# Editing a minibinder against Danaus adenylate kinase isoenzyme 1

The target was adenylate kinase isoenzyme 1 from Danaus.

Target sequence: MEDKSCYPCEQEVIQKYPACPLQCMSPKCKAYKEPPIDSSKTPIIWIIGGPGSGKRTQCQKIIAKYGFTHLCTGDVLRAEAATNNSEKSKCVATIMKRGEPFPNDVVLNLLKEAMIAKVAGAKGFLIADYPRQKSQGIAFEKAIASVNHILYLEASAETLKKRVQGKAANSGADEYTLNKRLKTFFEDTDLVLAHYLRKLSRINAEDSVDAVFNEIVKVLDPIVT

Starting binder: MEARARKLTTEEIEEKILVFEFYLEGYQDDIANNPGNYTDVDLEMADFYEANQREFKKRRAAQ

This is the structural model for those sequences.
């Protein structure tokens, strides 16, 4: 007997990708039990930062010091597409090649699967590029686990734009697209931060790489001990 | 019906540019941070997304 509570998610996927045998991966369809990860035993850290914030550099340093398992939505999608050994993985690759975004619940369920697969050996999780919106944070906590802390790498739009444009000199830096990315980032992130004030540390990302990391260590050391 | 399918709005064009940028950055980051461990597939996908993003930027400029 099929679970009718999954119907809206499954219909959206079928309508958009009728030749693709994607199953419903909605957290609603698979969240009839307690969340699968105990964040009192395995810490979960979200790291949020706009384009040019130095987020990747800091993630690398955090992983090196604390041994956290690092995940982001882009990595999860690329890893699924690269396996190319199932109808699901071929479907994911096809959707990505069309330049189309995935529904939020599909992305969340792929992230959930990756975390469940890795939790037994994980000292903690460092989640990047998720959430990008308040609703994604709420869905994550309902379907996967409560977040323990949020690191926000804060820098001005001017600083972020300057850093991104300095890297992309040859492309002539599509300033129109970058301005839209930054505007959307700040608007959506403000809502996330307001919802999670009690779990949030704002880190001044305008400082040097080492200064930023030292502030991160002050936040993370109490959590992992 | 086919004529409508060929004409994207300015908003739809920008969405394509942003989605292609998201996927492109993932492959570029992988290549940059794993300089002995990326594959020909990573290079092909980066080229594919860059070409598609360039095409949609041309369409944006033409509107």
């Amino acid at each position: 007997m099929e679970d009718k509570s999954c119907y809206p998610c499954e219909q959206e996927v079928i309508q958009k990708y009728p030749a693709c045998p994607l199953q419903c991966m909605s957290p609603k369809c698979k969240a009839y039990k307690e969340p699968p990860i105990d964040s009192s035993k395995t810490p979960i850290i979200w790291i949020i930062g706009g384009p040019g914030s130095g987020k990747r550099t800091q993630c690398q340093k955090i992983i090196a010091k604390y041994g956290f398992t690092h995940l982001c939505t882009g990595d999860v999608l690329r890893a699924e597409a690269a396996t190319n050994n199932s109808e699901k993985s071929k479907c994911v690759a096809t959707i990505m090649k069309r330049g189309e975004p995935f529904p939020n619940d599909v992305v969340l369920n792929l992230l959930k699967e990756a975390m469940i697969a890795k939790v037994a050996g994980a000292k903690g999780f460092l989640i990047a590029d998720y959430p990008r919106q308040k609703s994604q944070g709420i869905a994550f906590e309902k379907a996967i686990a409560s977040v323990n802390h949020i690191l926000y790498l804060e820098a001005s739009a001017e600083t972020l734009k300057k850093r991104v444009q300095g890297k992309a000199a040859n492309s002539g830096a599509d300033e129109y697209t970058l301005n839209k990315r930054l505007k959307t980032f700040f608007e959506d992130t403000d809502l996330v931060l307001a919802h999670y004030l009690r779990k949030l540390s704002r880190i001044n990302a305008e400082d040097s790489v080492d200064a930023v990391f030292n502030e991160i260590v002050k936040v993370l050391d109490p959590i992992v001990t | 019906m086919e004529a409508r399918a060929r004409k994207l709005t300015t908003e739809e064009i920008e969405e394509k540019i942003l989605v292609f940028e998201f996927y492109l950055e993932g492959y570029q980051d992988d290549i940059a941070n794993n300089p002995g461990n990326y594959t020909d597939v990573d290079l092909e996908m980066a080229d594919f997304y860059e070409a598609n993003q360039r095409e949609f930027k041309k369409r944006r400029a033409a509107q």

All structures and binding changes described here were computed, and none was observed in an experiment.

## The helix 2 face and the following loop

Step 1. The predicted verdict on K16→W/Y23→M in the binder was far worse binding. In the starting design, the first parent, K16 formed a salt bridge with target E100 and hydrogen-bonded to the R98 backbone. Binder Y23 lay against M96 and G99 and hydrogen-bonded to the E100 backbone. Without the charge and the phenol ring, the binder had no reliable placement, though the edits could not be judged separately.

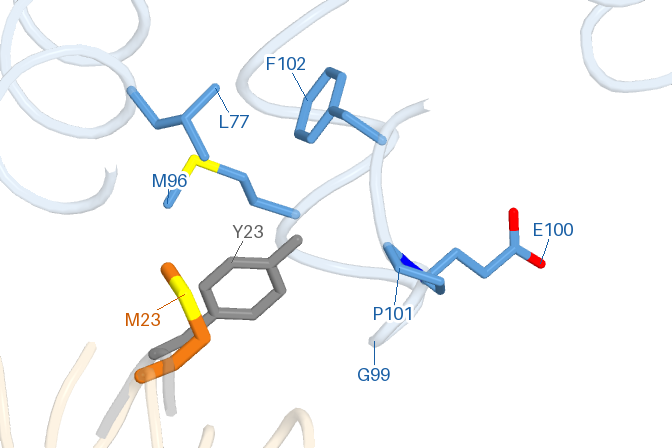
Y23→M near target M96, G99 and E100, overlaid on the earlier pose, with the old side chain gray, the new one orange and target residues blue. In every panel, a dashed line is a polar contact in that particular model; the description keeps to bonds found in a majority of the models.

Step 2. With G26→D, modelled binding improved. The binder's loop glycine had only grazed target R78, whereas aspartate settled against R56 and formed a salt bridge. Binder D30 also paired with R56, while D29 let go of it. A carboxylate at this position probably suited the arginine better than a residue with no side chain. The variant became the parent.

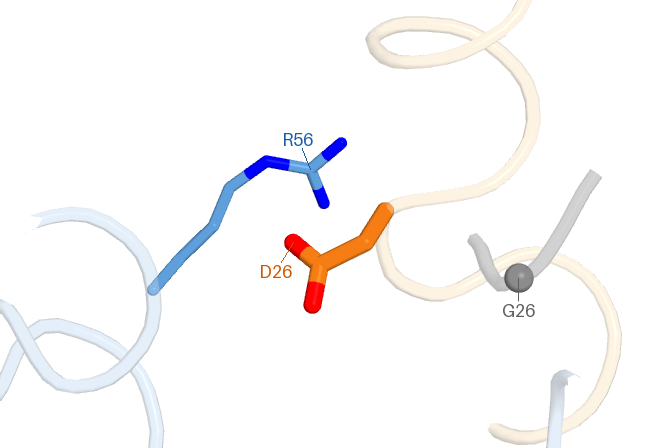
G26→D beside target R56, with the old binder overlaid on the new pose.

## Helices 3 and 4

Step 3. For D42→H/R60→A, predicted binding was much lower, and no dependable complex emerged. In binder helix 4, D42 had only brushed target A82, but R60 had made a salt bridge with D174 and a hydrogen bond to T177. Alanine could supply neither, making it the likelier cause, although it was never tested alone.

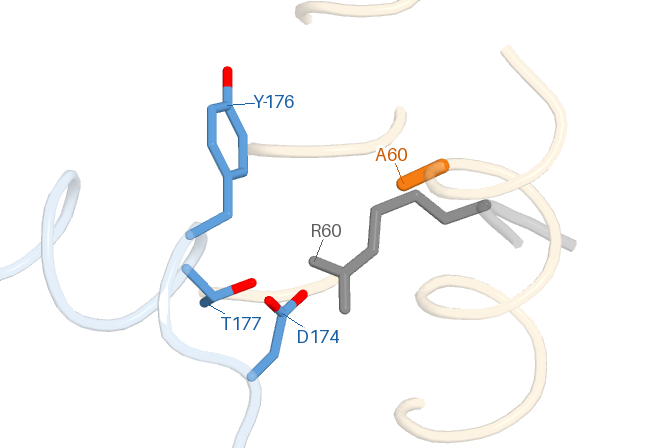
R60→A with target D174, Y176 and T177.

Step 4. D30→N/V41→H presumably made the binder inferior to the parent in computed binding. In helix 3, D30 had paired with target R56, despite lying near the negatively charged D75. Neutral asparagine instead rested against R78 and hydrogen-bonded to it. In helix 4, binder V41 had touched target A82, while histidine found no lasting partner. Either the lost salt bridge or the lost nonpolar contact could have mattered.

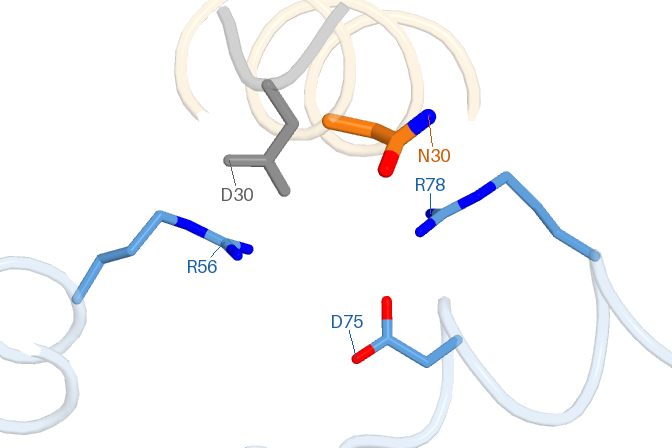
D30→N among target R56, D75 and R78.

Step 5. The modelled verdict on D29→E was improved binding. This helix 3 aspartate had scarcely reached target K167, and glutamate held no persistent contact, so the position's own contacts did not explain the gain. Elsewhere, binder E14 met target K180 and binder L18 regained R181, perhaps reflecting a better seating of helix 2. The new parent carried G26→D/D29→E.

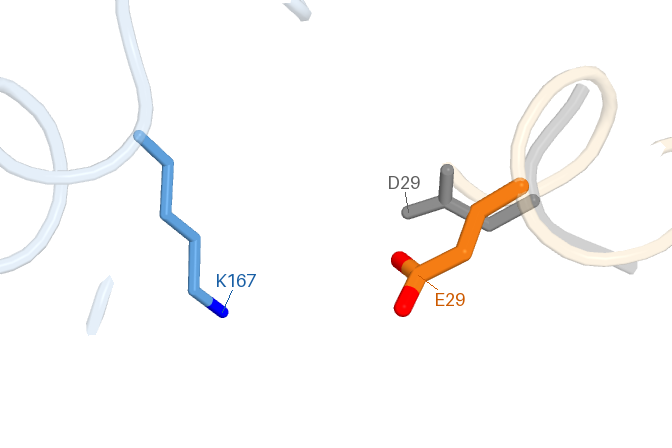
D29→E near target K167.

## The middle of the interface and an outlying loop

Step 6. With E25→D, predicted binding worsened sharply. The binder's loop glutamate had formed a salt bridge with target R181. Aspartate, one methylene shorter, lost that bridge and sat near the like charge of target D129. A new bridge from binder D26 to target K167 did not compensate, suggesting that the charge at position 25 needed enough reach.

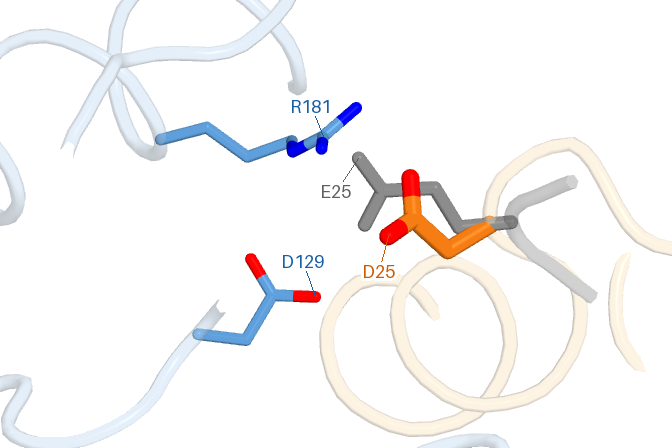
E25→D with target D129 and R181.

Step 7. For F22→Y/T39→S, computed binding was lower. In helix 2, F22 had nestled against target T73 and G74. Tyrosine hydrogen-bonded to T73 and leaned on R132, and binder E29 gained a salt bridge with target K167. Binder loop position 39 had no regular partner before or after. These apparently favorable contacts left the decline unexplained.

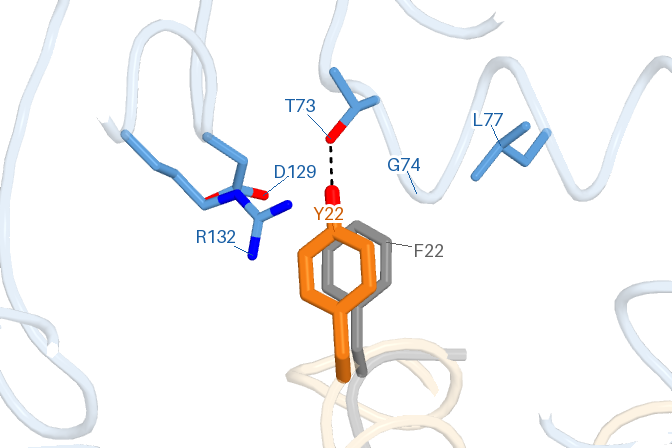
F22→Y among target T73, G74 and R132.

Step 8. Y27→A left the binder far inferior to the parent in predicted binding, with no trustworthy pose. The helix 3 tyrosine had lain against target R78. An aromatic ring offers a broad surface to an arginine side chain, and alanine's methyl group was probably too small to replace it.

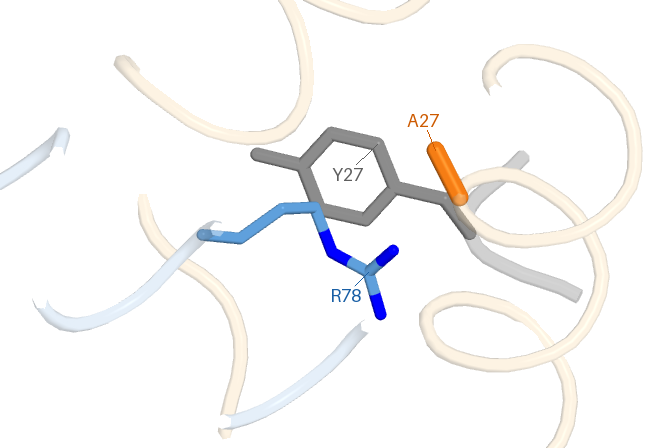
Y27→A beside target R78.

Step 9. The computed verdict on F20→M/F22→Y was much worse binding. Binder F20, in helix 2, had covered target K97, R98 and G99, while F22 had touched T73 and G74. The variant could not be placed with confidence. Since Y22 had allowed a defined pose in step 7, suspicion fell on the methionine.

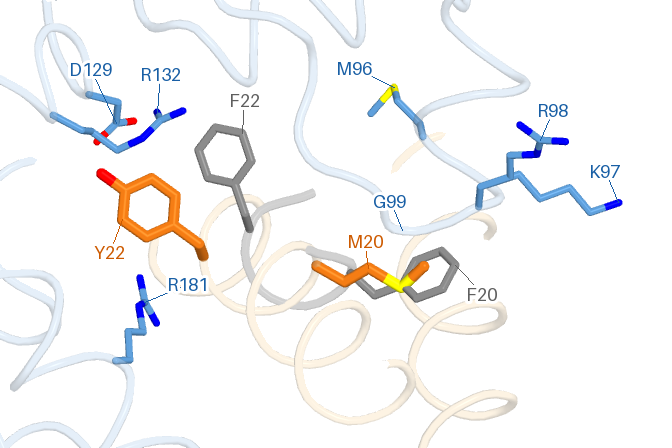
F20→M/F22→Y with target K97, R98, G99 and R132.

Step 10. With T39→S alone, modelled binding held about level, and the parent was retained. Neither loop residue engaged the target consistently, although binder E14 lost a hydrogen bond to target T177 and binder L18 slipped off R181. The decline in step 7 therefore seemed to involve F22→Y, alone or in combination with the serine.

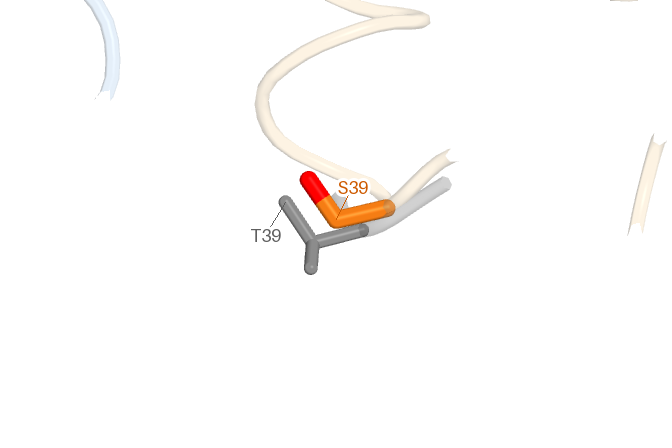
T39→S, with no target residue close enough to be drawn.

## Around target residues 96–102

Step 11. For V19→A, predicted binding was lower. The helix 2 valine had fitted against target G99, E100 and P101. Alanine still touched G99 and E100 but fell short of P101, suggesting that valine's branched side chain supplied useful nonpolar contact with the proline ring.

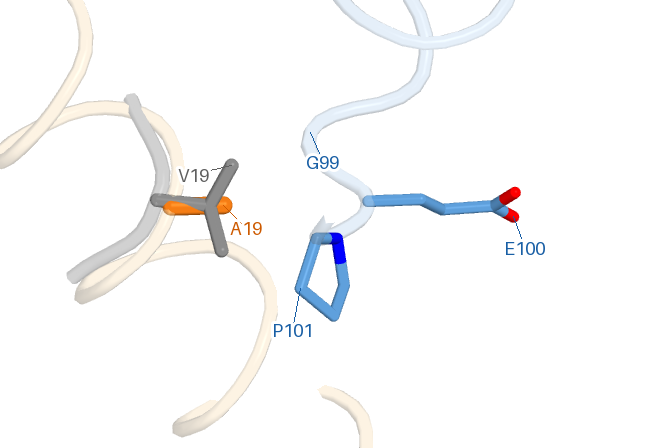
V19→A against target G99, E100 and P101.

Step 12. F20→M alone made the binder markedly inferior to the parent in modelled binding. With the ring gone from target K97, R98 and G99, no credible arrangement was found. This edit was therefore enough to account for step 9. Methionine is hydrophobic too, but its flexible chain may have been a poor substitute for a flat, rigid surface.

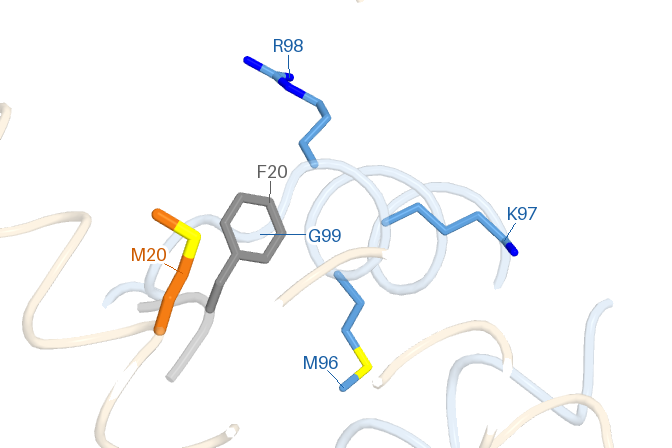
F20→M beside target K97, R98 and G99.

Step 13. The predicted verdict on F20→L was far worse binding. Leucine kept contact with target G99 but lost K97 and R98. Binder Y49 moved against K97 and binder N52 hydrogen-bonded to its backbone, without making up the difference. Together with the methionine result, this suggested that position 20 needed aromatic size and shape as well as hydrophobicity.

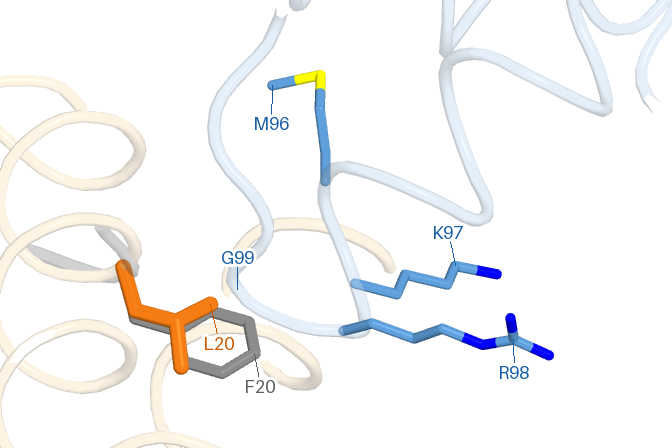
F20→L beside target K97, R98 and G99.

Step 14. With K16→R, computed binding worsened greatly. Arginine preserved the lysine's hydrogen bond to the target R98 backbone and its salt bridge with E100, and it also pressed against G99 and E100. However, binder Y23 lost its hydrogen bonds to R78 and E100 and its contact with F102, while binder D26 came near the like charge of target D129. The bulkier group may have disturbed the seating of helix 2, which would also fit the result with tryptophan in step 1.

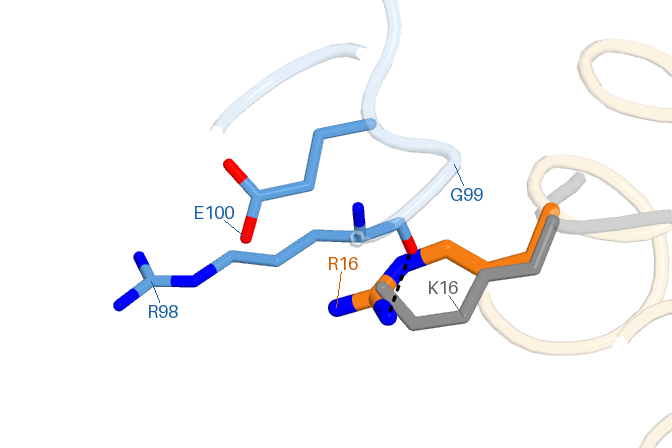
K16→R with target R98, G99 and E100.

## Near target R181 and T73

Step 15. For E25→Q, predicted binding was far lower, and the binder's position became uncertain. Glutamine matched glutamate's length but lacked the charge for a salt bridge with target R181. Aspartate had kept the charge and shortened the reach, so this loop position appeared to need both.

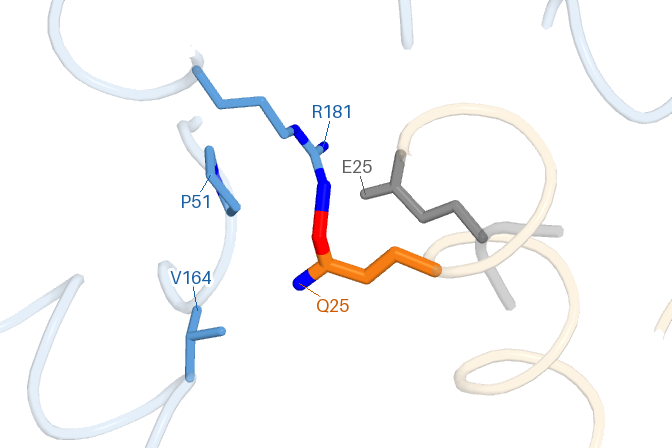
E25→Q near target P51, V164 and R181.

Step 16. F22→Y/N52→L presumably made the binder superior to the parent in modelled binding. Y22 again traded phenylalanine's fit against target T73 and G74 for a hydrogen bond to T73 and contact with R132. Binder position 52, in helix 4, had no stable target partner as either residue.

The pose shifted. Binder E14 gained a salt bridge with target K180, Y23 met L77, and Y27 hydrogen-bonded to D75. Meanwhile, binder E14, E15 and F20 lost their respective contacts with target T177, P101 and K97. Because Y22 had made the same contacts in step 7, those alone could not explain the gain. Leucine may have altered the packing between the binder's helices, but neither edit was tested alone. Both were kept.

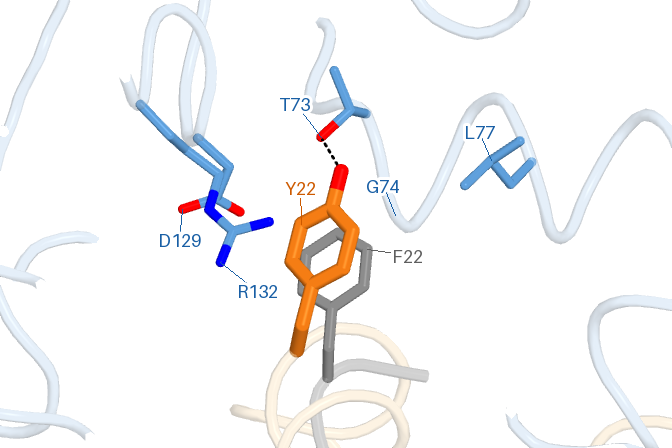
F22→Y among target T73, L77 and R132.

## The complete interface

The best design carried F22→Y/G26→D/D29→E/N52→L. It had a confidently modelled interface and was predicted to bind far better than the starting design.

Final binder: MEARARKLTTEEIEEKILVFEYYLEDYQEDIANNPGNYTDVDLEMADFYEALQREFKKRRAAQ

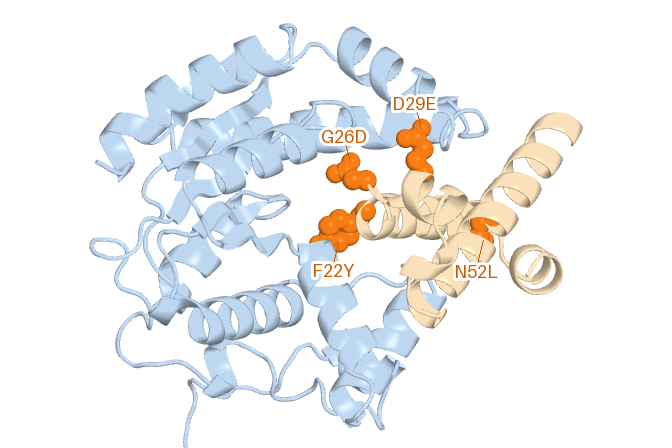
The final complex, with the target pale blue, the binder pale orange and the side chains that differ from the start as orange spheres.

The predictions favored a close fit between binder helix 2 and target residues 96–102: lysine at 16 for E100 and the R98 backbone, valine at 19 to reach P101, and phenylalanine at 20 over G99. Binder Y23 also lay against this stretch, although it was changed only as part of a pair.

Around the target's arginines, the predictions favored a full-length glutamate at binder position 25 for R181, aspartate at 26 beside R56, and tyrosine at 27 against R78. Binder R60, paired with target D174, appeared worth keeping on less direct evidence. Glutamate at 29 helped for reasons that remained unclear, and tyrosine at 22 was favored only alongside leucine at 52.

The changes to avoid, by these predictions, were removing the rings at binder positions 20 and 27, shrinking V19, enlarging K16, and shortening or neutralizing E25. Even conservative swaps were costly at those positions, whereas the outlying position 39 tolerated serine on its own.